Side-chain replacements in a minibinder against a DUF2147 protein

The target is a DUF2147 domain-containing protein from Burkholderiales.

Target sequence: MRNLLLILLLAAGAARADADPRGLWLTASGNLEVRVAPCGAALCGKVARVIANQSMSRPGEAMAADAQPAQEGMDVLSDFLPSERETQPDGRSAVTEWRGRIFNRENGKTYDCLMSLGPTGELKLRAYVGLPLFGRTQTWQRVPGASQ

Starting binder: PKITLEELERMYAEDPEFKDDLKQIKKFFRKNPGMSEEEYQQILEAAKEAYLRKKASKRKDPFV

This is the structural model for those sequences.
């Protein structure tokens, strides 16, 4: 009986099947917290907090001297629009992937990027040039307690 | 002498760090079933070379 109650509580939490990338996210490097929020019909991500300034391409090293400094309000994610939908068990269509742009302040380049939620609620971002199959995926962790 | 999709998938599946890459390869070929043999082989060879480059690299954060 006790295990059935625990299963029901977990099942209620798991009933959130729709992906929602909005919220506050810790970047894979640990340098920034980024807030993902609506920007018109799209989703955008702006720096909400600067934590550290380590090189993203050379772990453990200082950020390149010519890198753009991170600041609160800096655009990191831009123009993310729905790019894939999946039919849910109830027959409703839900967005499962967005496509937009990501800015790398270390090298000054902006990349095409796919965004989705992983199985544990992590944010998956796949930056690429040309085709997504040649891209790289990084994972950002949700920062609890933050709202829009 | 040409690499096959099956051989490429096996190569990628060997390393758990390439799970998302493998997913994208499968998605690409599923969405592009009408490629010419030349295009197909070019993509397979490019994916093999990308795997080898990524495997040799110690960079973990593509943002890079």
């Amino acid at each position: 009986m006790r295990n059935l109650l625990l299963i029901l509580l977990l099942a209620a939490g798991a009933a959130r099947a729709d992906a929602d990338p909005r919220g506050l996210w810790l970047t894979a490097s640990g340098n920034l917290e980024v807030r993902v929020a609506p920007c018109g019909a799209a989703l955008c991500g702006k720096v909400a907090r600067v934590i550290a300034n380590q090189s993203m391409s050379r772990p453990g090293e200082a950020m390149a001297a010519d890198a753009q400094p991170a600041q609160e309000g800096m655009d990191v994610l831009s123009d993310f629009l729905p790019s894939e939908r999946e039919t849910q068990p109830d027959g409703r269509s839900a967005v499962t992937e967005w496509r937009g742009r990501i800015f790398n302040r270390e090298n000054g380049k902006t990349y095409d990027c796919l965004m989705s939620l992983g199985p544990t609620g992590e944010l998956k971002l796949r930056a690429y040039v040309g085709l997504p199959l040649f891209g790289r995926t990084q994972t950002w962790q949700r920062v609890p307690g933050a709202s829009q | 002498p040409k690499i096959t999709l099956e051989e490429l998938e096996r190569m990628y599946a060997e390393d758990p760090e390439f799970k998302d890459d493998l997913k994208q390869i499968k998605k690409f070929f599923r969405k592009n079933p009408g490629m010419s043999e030349e295009e197909y082989q070019q993509i397979l060879e490019a994916a093999k070379e990308a795997y080898l480059r990524k495997k040799a690299s110690k960079r973990k954060d593509p943002f890079v």

All structures and binding outcomes here are computed, and none has been measured.

The starting binder is the first reference, and variant 1 changes its Lys31 to Phe, Ala47 to Pro and Lys54 to Leu. Lys31, in helix 2, forms a salt bridge with target Glu84. In helix 3, Ala47 grazes target Leu133 and Phe134, while Lys54 hydrogen-bonds to the target's Gly135 backbone and lies against Arg136, near the like-charged Arg126. The predicted hold on the target is far looser. Phe31 finds no lasting partner, Pro47 meets target Leu133, and Leu54 keeps only target Arg136. Lost polar contacts and a proline within a helix probably outweigh a new salt bridge from binder Asp21 to that arginine.

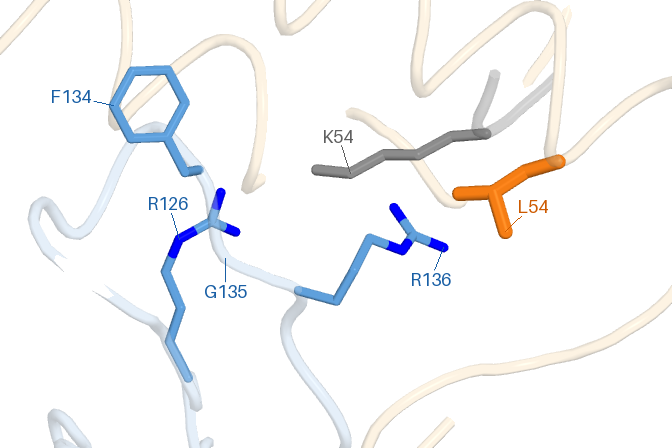
Lys54 to Leu, with the old side chain gray, the new one orange, and target Arg126, Phe134, Gly135 and Arg136 blue. Each close-up shows one of several predicted models, with close polar atoms joined by dashes; only those that persist from model to model count as bonds in the text.

Variant 2 changes Lys27 to His, Ala47 to Met and Lys54 to Glu. Lys27, in helix 2, pairs with target Glu84 and Glu97, and the other two face the target's Leu133 to Arg136 stretch. These replacements likely make a much looser binder than the reference. Met47 rests on target Leu133 and Phe134, and Glu54 pairs with target Arg136, but His27 has no stable contact. A mostly neutral histidine may be a poor substitute for lysine beside the acidic patch.

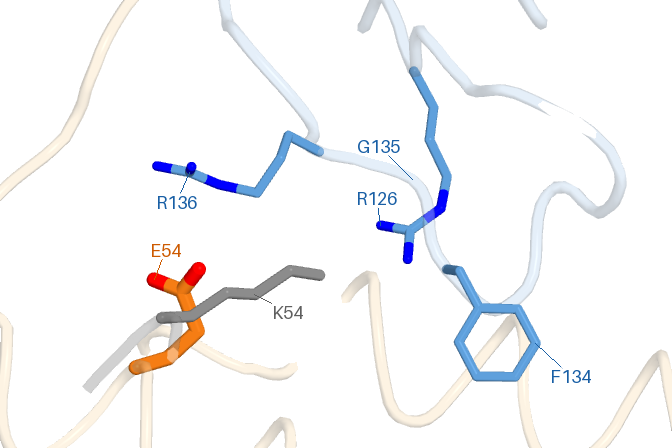
Lys54 to Glu, with target Arg126, Phe134, Gly135 and Arg136.

Variant 3 changes Asp20 to Gln, Arg59 to Ser and Phe63 to Ile. Asp20, in helix 2, pairs with target Lys124 and touches Thr137. In the binder's tail loop, Arg59 lies against target Ser57, and Phe63 against target Ile102, Ala127 and Gln138. So edited, the binder is expected to bind much less strongly. Gln20 loses the salt bridge, and Ser59 and Ile63 only skim the surface, suggesting that both helix and tail lose their grip.

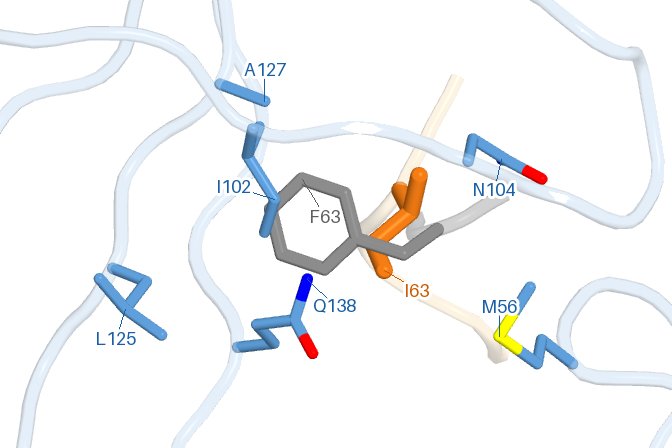
Phe63 to Ile, with target residues including Ile102, Asn104, Ala127 and Gln138.

Variant 4 changes Lys54 to Asp, Pro62 to Glu and Val64 to Gln. Lys54 bonds to target Gly135, while in the tail Pro62 touches target Gln138 and Val64 brushes target Met56. The modeled hold is far looser. Asp54 trades its backbone bond for a salt bridge with target Arg136, Glu62 meets target Met56, and Gln64 gains packing and hydrogen bonds, the latter to target Ser29 and Phe103. These gains do not explain the result, though losing Lys54 may contribute.

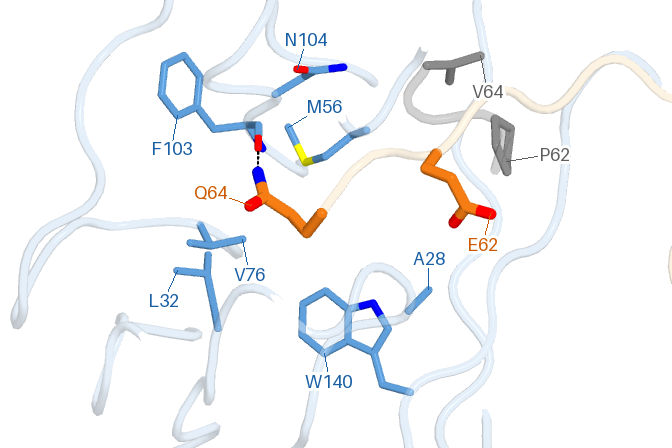
Val64 to Gln and Pro62 to Glu, with the old binder overlaid on the new pose, near target Met56, Val76, Phe103 and Trp140.

Variant 5 changes Asp21 to Glu, Arg59 to Thr and Phe63 to Thr. Asp21, in helix 2, pairs with target Arg126, and the tail residues lie on target Ser57 and the Ile102 patch. The set likely loosens binding greatly. The binder cannot be placed reliably, so its new contacts and the cause are unknown.

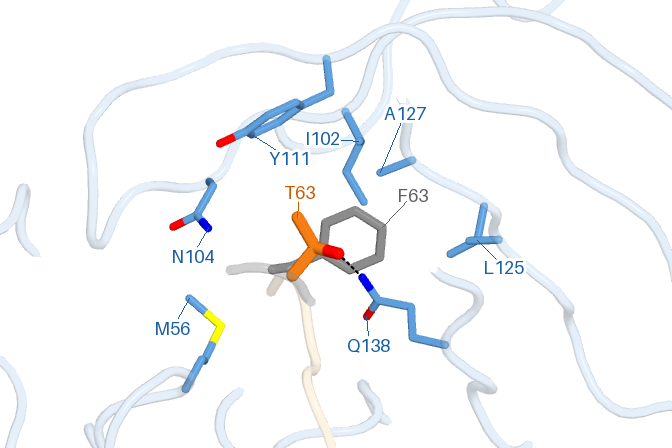
Phe63 to Thr, with target residues including Ile102, Tyr111, Ala127 and Gln138.

Variant 6 changes Asp20 to Ala, Lys31 to Arg and Pro62 to Leu, whose main target partners are Lys124, Glu84 and Gln138, respectively. With these replacements, the binder is predicted to bind less strongly. Arg31 preserves its salt bridge and Leu62 reaches target Tyr111 and Ala127. Ala20 cannot pair with the target's lysine, a plausible source of the loss.

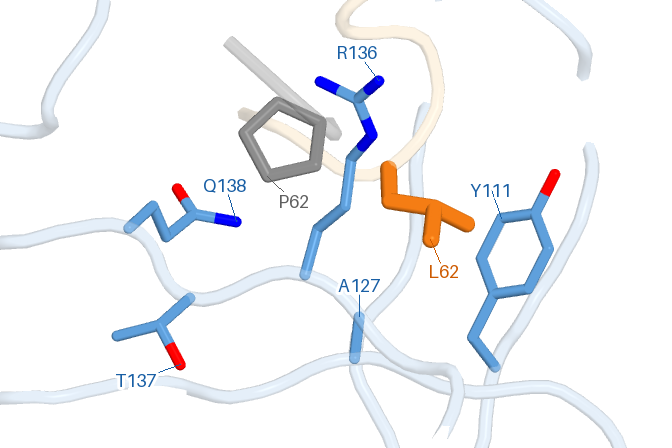
Pro62 to Leu, with target Tyr111, Ala127, Arg136, Thr137 and Gln138.

Variant 7 changes Ala47 to Lys, Arg59 to Asn and Phe63 to Asn, at positions beside target Leu133, Ser57 and Ile102, respectively. The computed hold is much looser. Lys47 bonds to the target's Leu133 backbone but approaches its positive Arg126, and binder Lys54 loses its contacts. Neither asparagine settles on the target, so charge repulsion and a loosened tail may both matter.

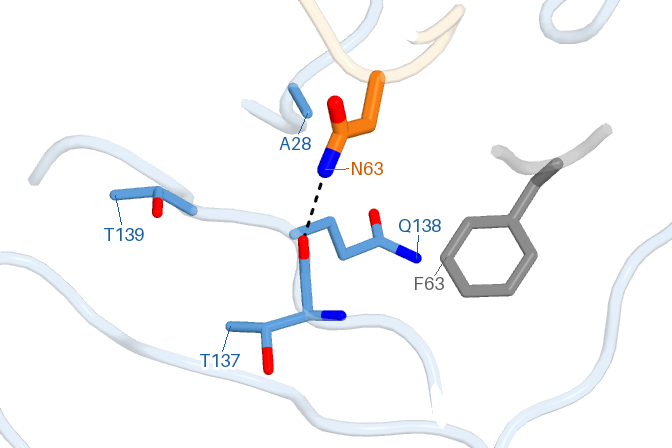
Phe63 to Asn, with the old binder overlaid on the new pose, near target Ala28, Thr137, Gln138 and Thr139.

Variant 8 changes Lys27 to Tyr, Lys54 to Asn and Phe63 to Leu. The old residues engage the target's acidic patch, Gly135 backbone and Ile102 patch. Together the replacements likely give a far looser binder. No dependable bound structure emerges, and the loss cannot be assigned to any one of them.

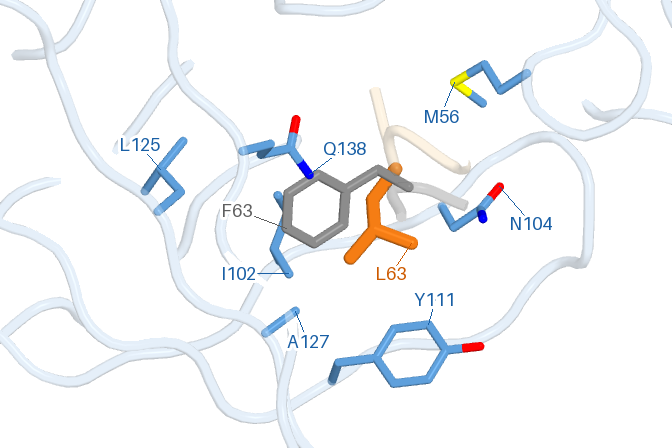
Phe63 to Leu, with target residues including Ile102, Asn104, Tyr111 and Ala127.

Variant 9 changes Asp20 to Glu, Lys31 to Glu and Ile43 to Phe. The first two pair with target Lys124 and Glu84, while Ile43, in helix 3, only just reaches target Leu131 and Leu133. This binder is expected to bind far less strongly. Its placement is too uncertain to read contacts from, although Glu31 could repel target Glu84.

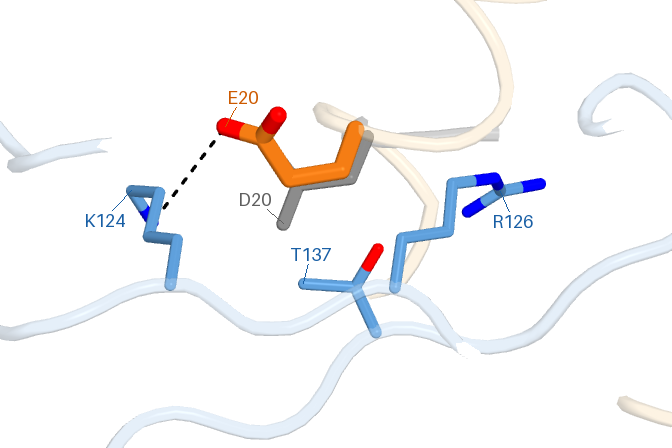
Asp20 to Glu, with target Lys124, Arg126 and Thr137.

Variant 10 changes only Ile43 to Met, at the edge of target Leu131 and Leu133. The predicted hold is tighter. Met43 settles against target Phe134, as does binder Ala50. The longer, flexible, unbranched side chain probably reaches this hydrophobic surface more easily. This variant becomes the reference, and Met43 is carried forward.

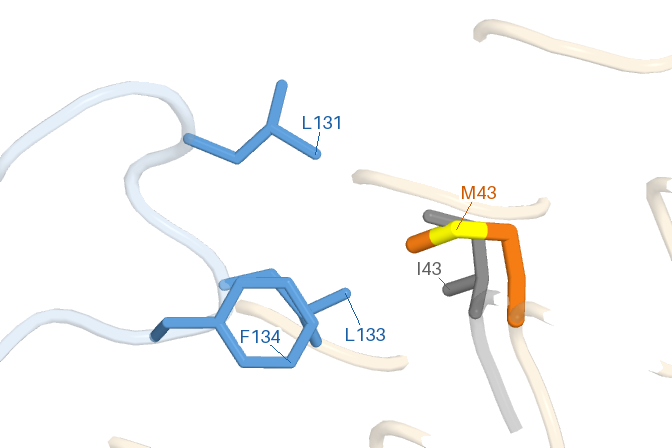
Ile43 to Met, with target Leu131, Leu133 and Phe134.

Variant 11 changes Ala47 to Val, Lys60 to Gly and Pro62 to Leu. In the new reference, Ala47 grazes target Phe134, Lys60 skims the target loop around Met56, and Pro62 rests on that methionine. Binding is likely neither tighter nor looser. Val47 meets target Leu133 and Leu62 reaches target Tyr111 and Ala127, but binder Phe63 leaves target Ile102 and Ala127, and binder Phe28 leaves target Leu131. Gains and losses appear to cancel, and the reference stays.

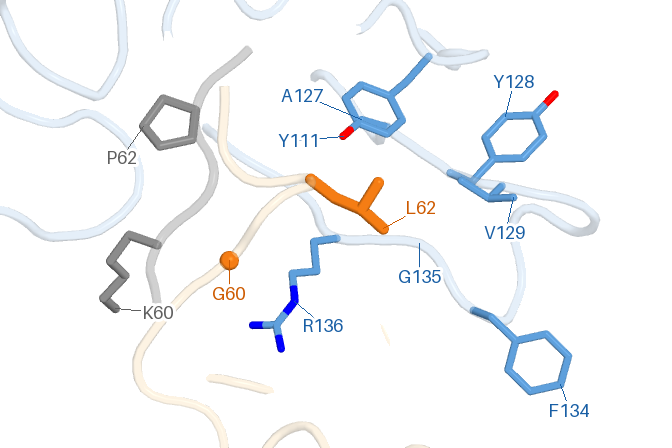
Pro62 to Leu and Lys60 to Gly, with the old binder overlaid on the new pose, near target Tyr111, Ala127, Gly135 and Arg136.

Variant 12 changes Phe28 to Met, Ala46 to Thr and Phe63 to Glu. Phe28, in helix 2, covers target Leu131 and Leu133, Ala46 touches target Phe134 from helix 3, and Phe63 occupies the target's Ile102 patch. The edited binder is predicted to bind less strongly. Met28 keeps only target Leu133, and Thr46 stays on target Phe134 while Met43 loses it. Glu63 makes just a backbone hydrogen bond to target Asn104. Reduced hydrophobic packing is the likely cost.

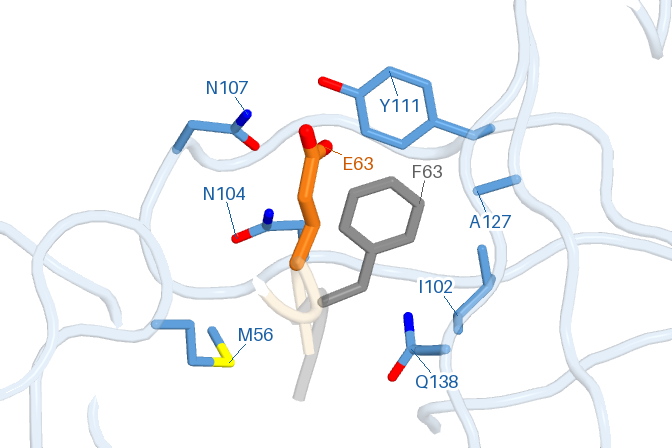
Phe63 to Glu, with target residues including Ile102, Asn104, Ala127 and Gln138.

Variant 13 changes Phe18 to Asp, at a binder loop position with no persistent target contact. The modeled hold is looser. Asp18 has no partner either, but binder Lys54 loses its bond to target Gly135, even as the tail gains contacts. The effect seems indirect, perhaps because the aromatic ring supports the binder's own fold.

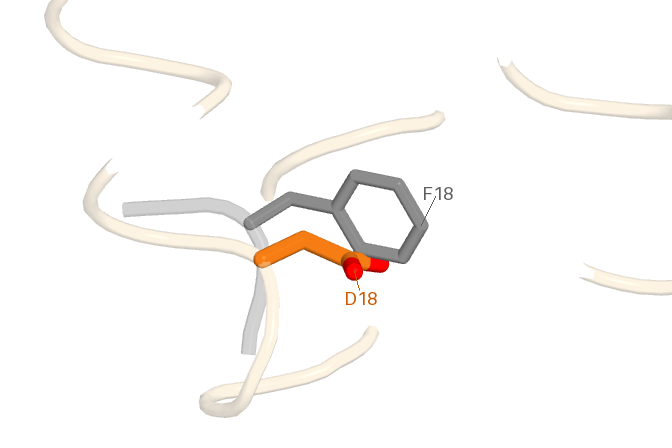
Phe18 to Asp, with no target residue near enough to draw.

Variant 14 changes Ala50 to Glu, where helix 3 meets target Phe134. This likely leaves binding about as tight as before, and the reference stays. Glu50 still touches the ring, presumably through its methylene groups, so the position seems to tolerate a longer side chain.

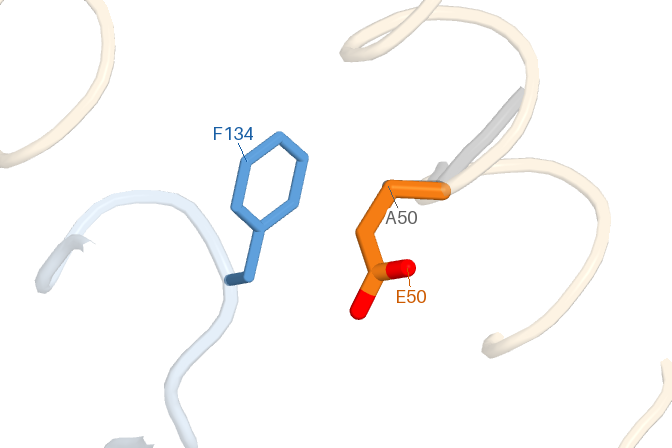
Ala50 to Glu, with target Phe134.

Variant 15 changes the binder's Ser57 to Asp, Asp61 to Ser and Phe63 to Leu, all in the tail. Ser57 and Asp61 lightly touch target Arg136, Asp61 also brushes the target's Met56 loop, and Phe63 sits on target Ile102, Ala127 and Gln138. So edited, the binder is expected to bind more strongly. Asp57 forms a salt bridge with target Arg136, Ser61 remains peripheral, and Leu63 fits against target Ile102, Asn104 and Tyr111. Binder Val64 gains backbone hydrogen bonds to target Ala28 and Ser29. Charge pairing and a reseated tail may both help, but no replacement is isolated, and Leu63 also appears in variant 8. All three pass into the new reference.

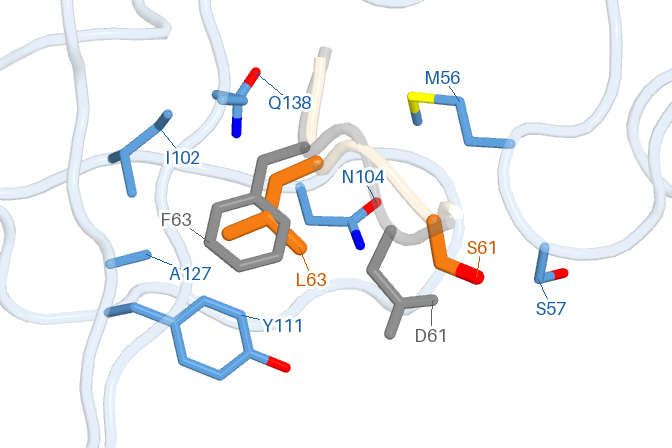
Phe63 to Leu and Asp61 to Ser, with target residues including Met56, Ser57, Ile102, Asn104 and Tyr111.

Variant 16 changes only Leu63 to Glu, where the tail lies on target Ile102, Asn104 and Tyr111. The computed hold is looser. Glu63 makes only glancing contacts, and binder Pro62 lifts away from target Ala28, Ser29 and Met56. A carboxylate probably suits this largely nonpolar patch poorly, consistent with variant 12.

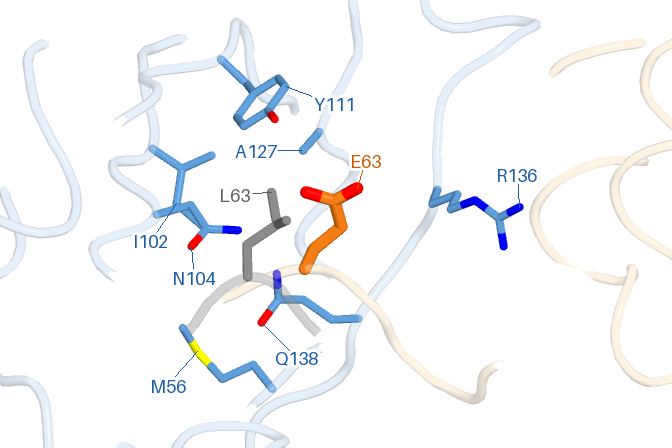
Leu63 to Glu, with target residues including Met56, Ile102, Asn104 and Tyr111.

The best design is variant 15, carrying Ile43 to Met, Ser57 to Asp, Asp61 to Ser and Phe63 to Leu. It is predicted to bind far more tightly than the starting binder, with a confidently modeled interface.

Final binder: PKITLEELERMYAEDPEFKDDLKQIKKFFRKNPGMSEEEYQQMLEAAKEAYLRKKADKRKSPLV

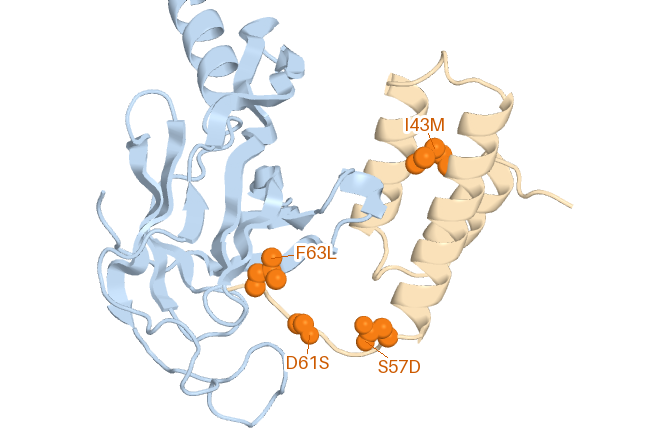
The final complex, with the target pale blue, the binder pale orange and the side chains that differ from the start as orange spheres.

The predictions favor a binder that surrounds the target's Leu131 to Phe134 stretch with mostly nonpolar side chains: Gln24, Ile25 and Phe28 from helix 2, and Met43, Ala46 and Ala50 from helix 3. Met43 has the clearest support, while position 50 also accepts Glu. Complementary charges flank this patch, with binder Asp20, Asp21 and Asp57 facing target Lys124, Arg126 and Arg136, and binder Lys27 and Lys31 facing the target's Glu84 and Glu97 patch. Binder Lys54 bonds to the target's Gly135 backbone. In the tail, the favored arrangement puts Leu63 against target Ile102 and Tyr111, with Pro62 and Val64 seated by target Ala28 and Ser29.

The predictions argue most directly against Glu at binder position 63 and Asp at position 18. They also disfavor every variant that replaces Lys54, alters the charged residues that pair helix 2 with the target, or puts a small polar residue at position 63, though each of those replacements comes with others and its own cost is uncertain.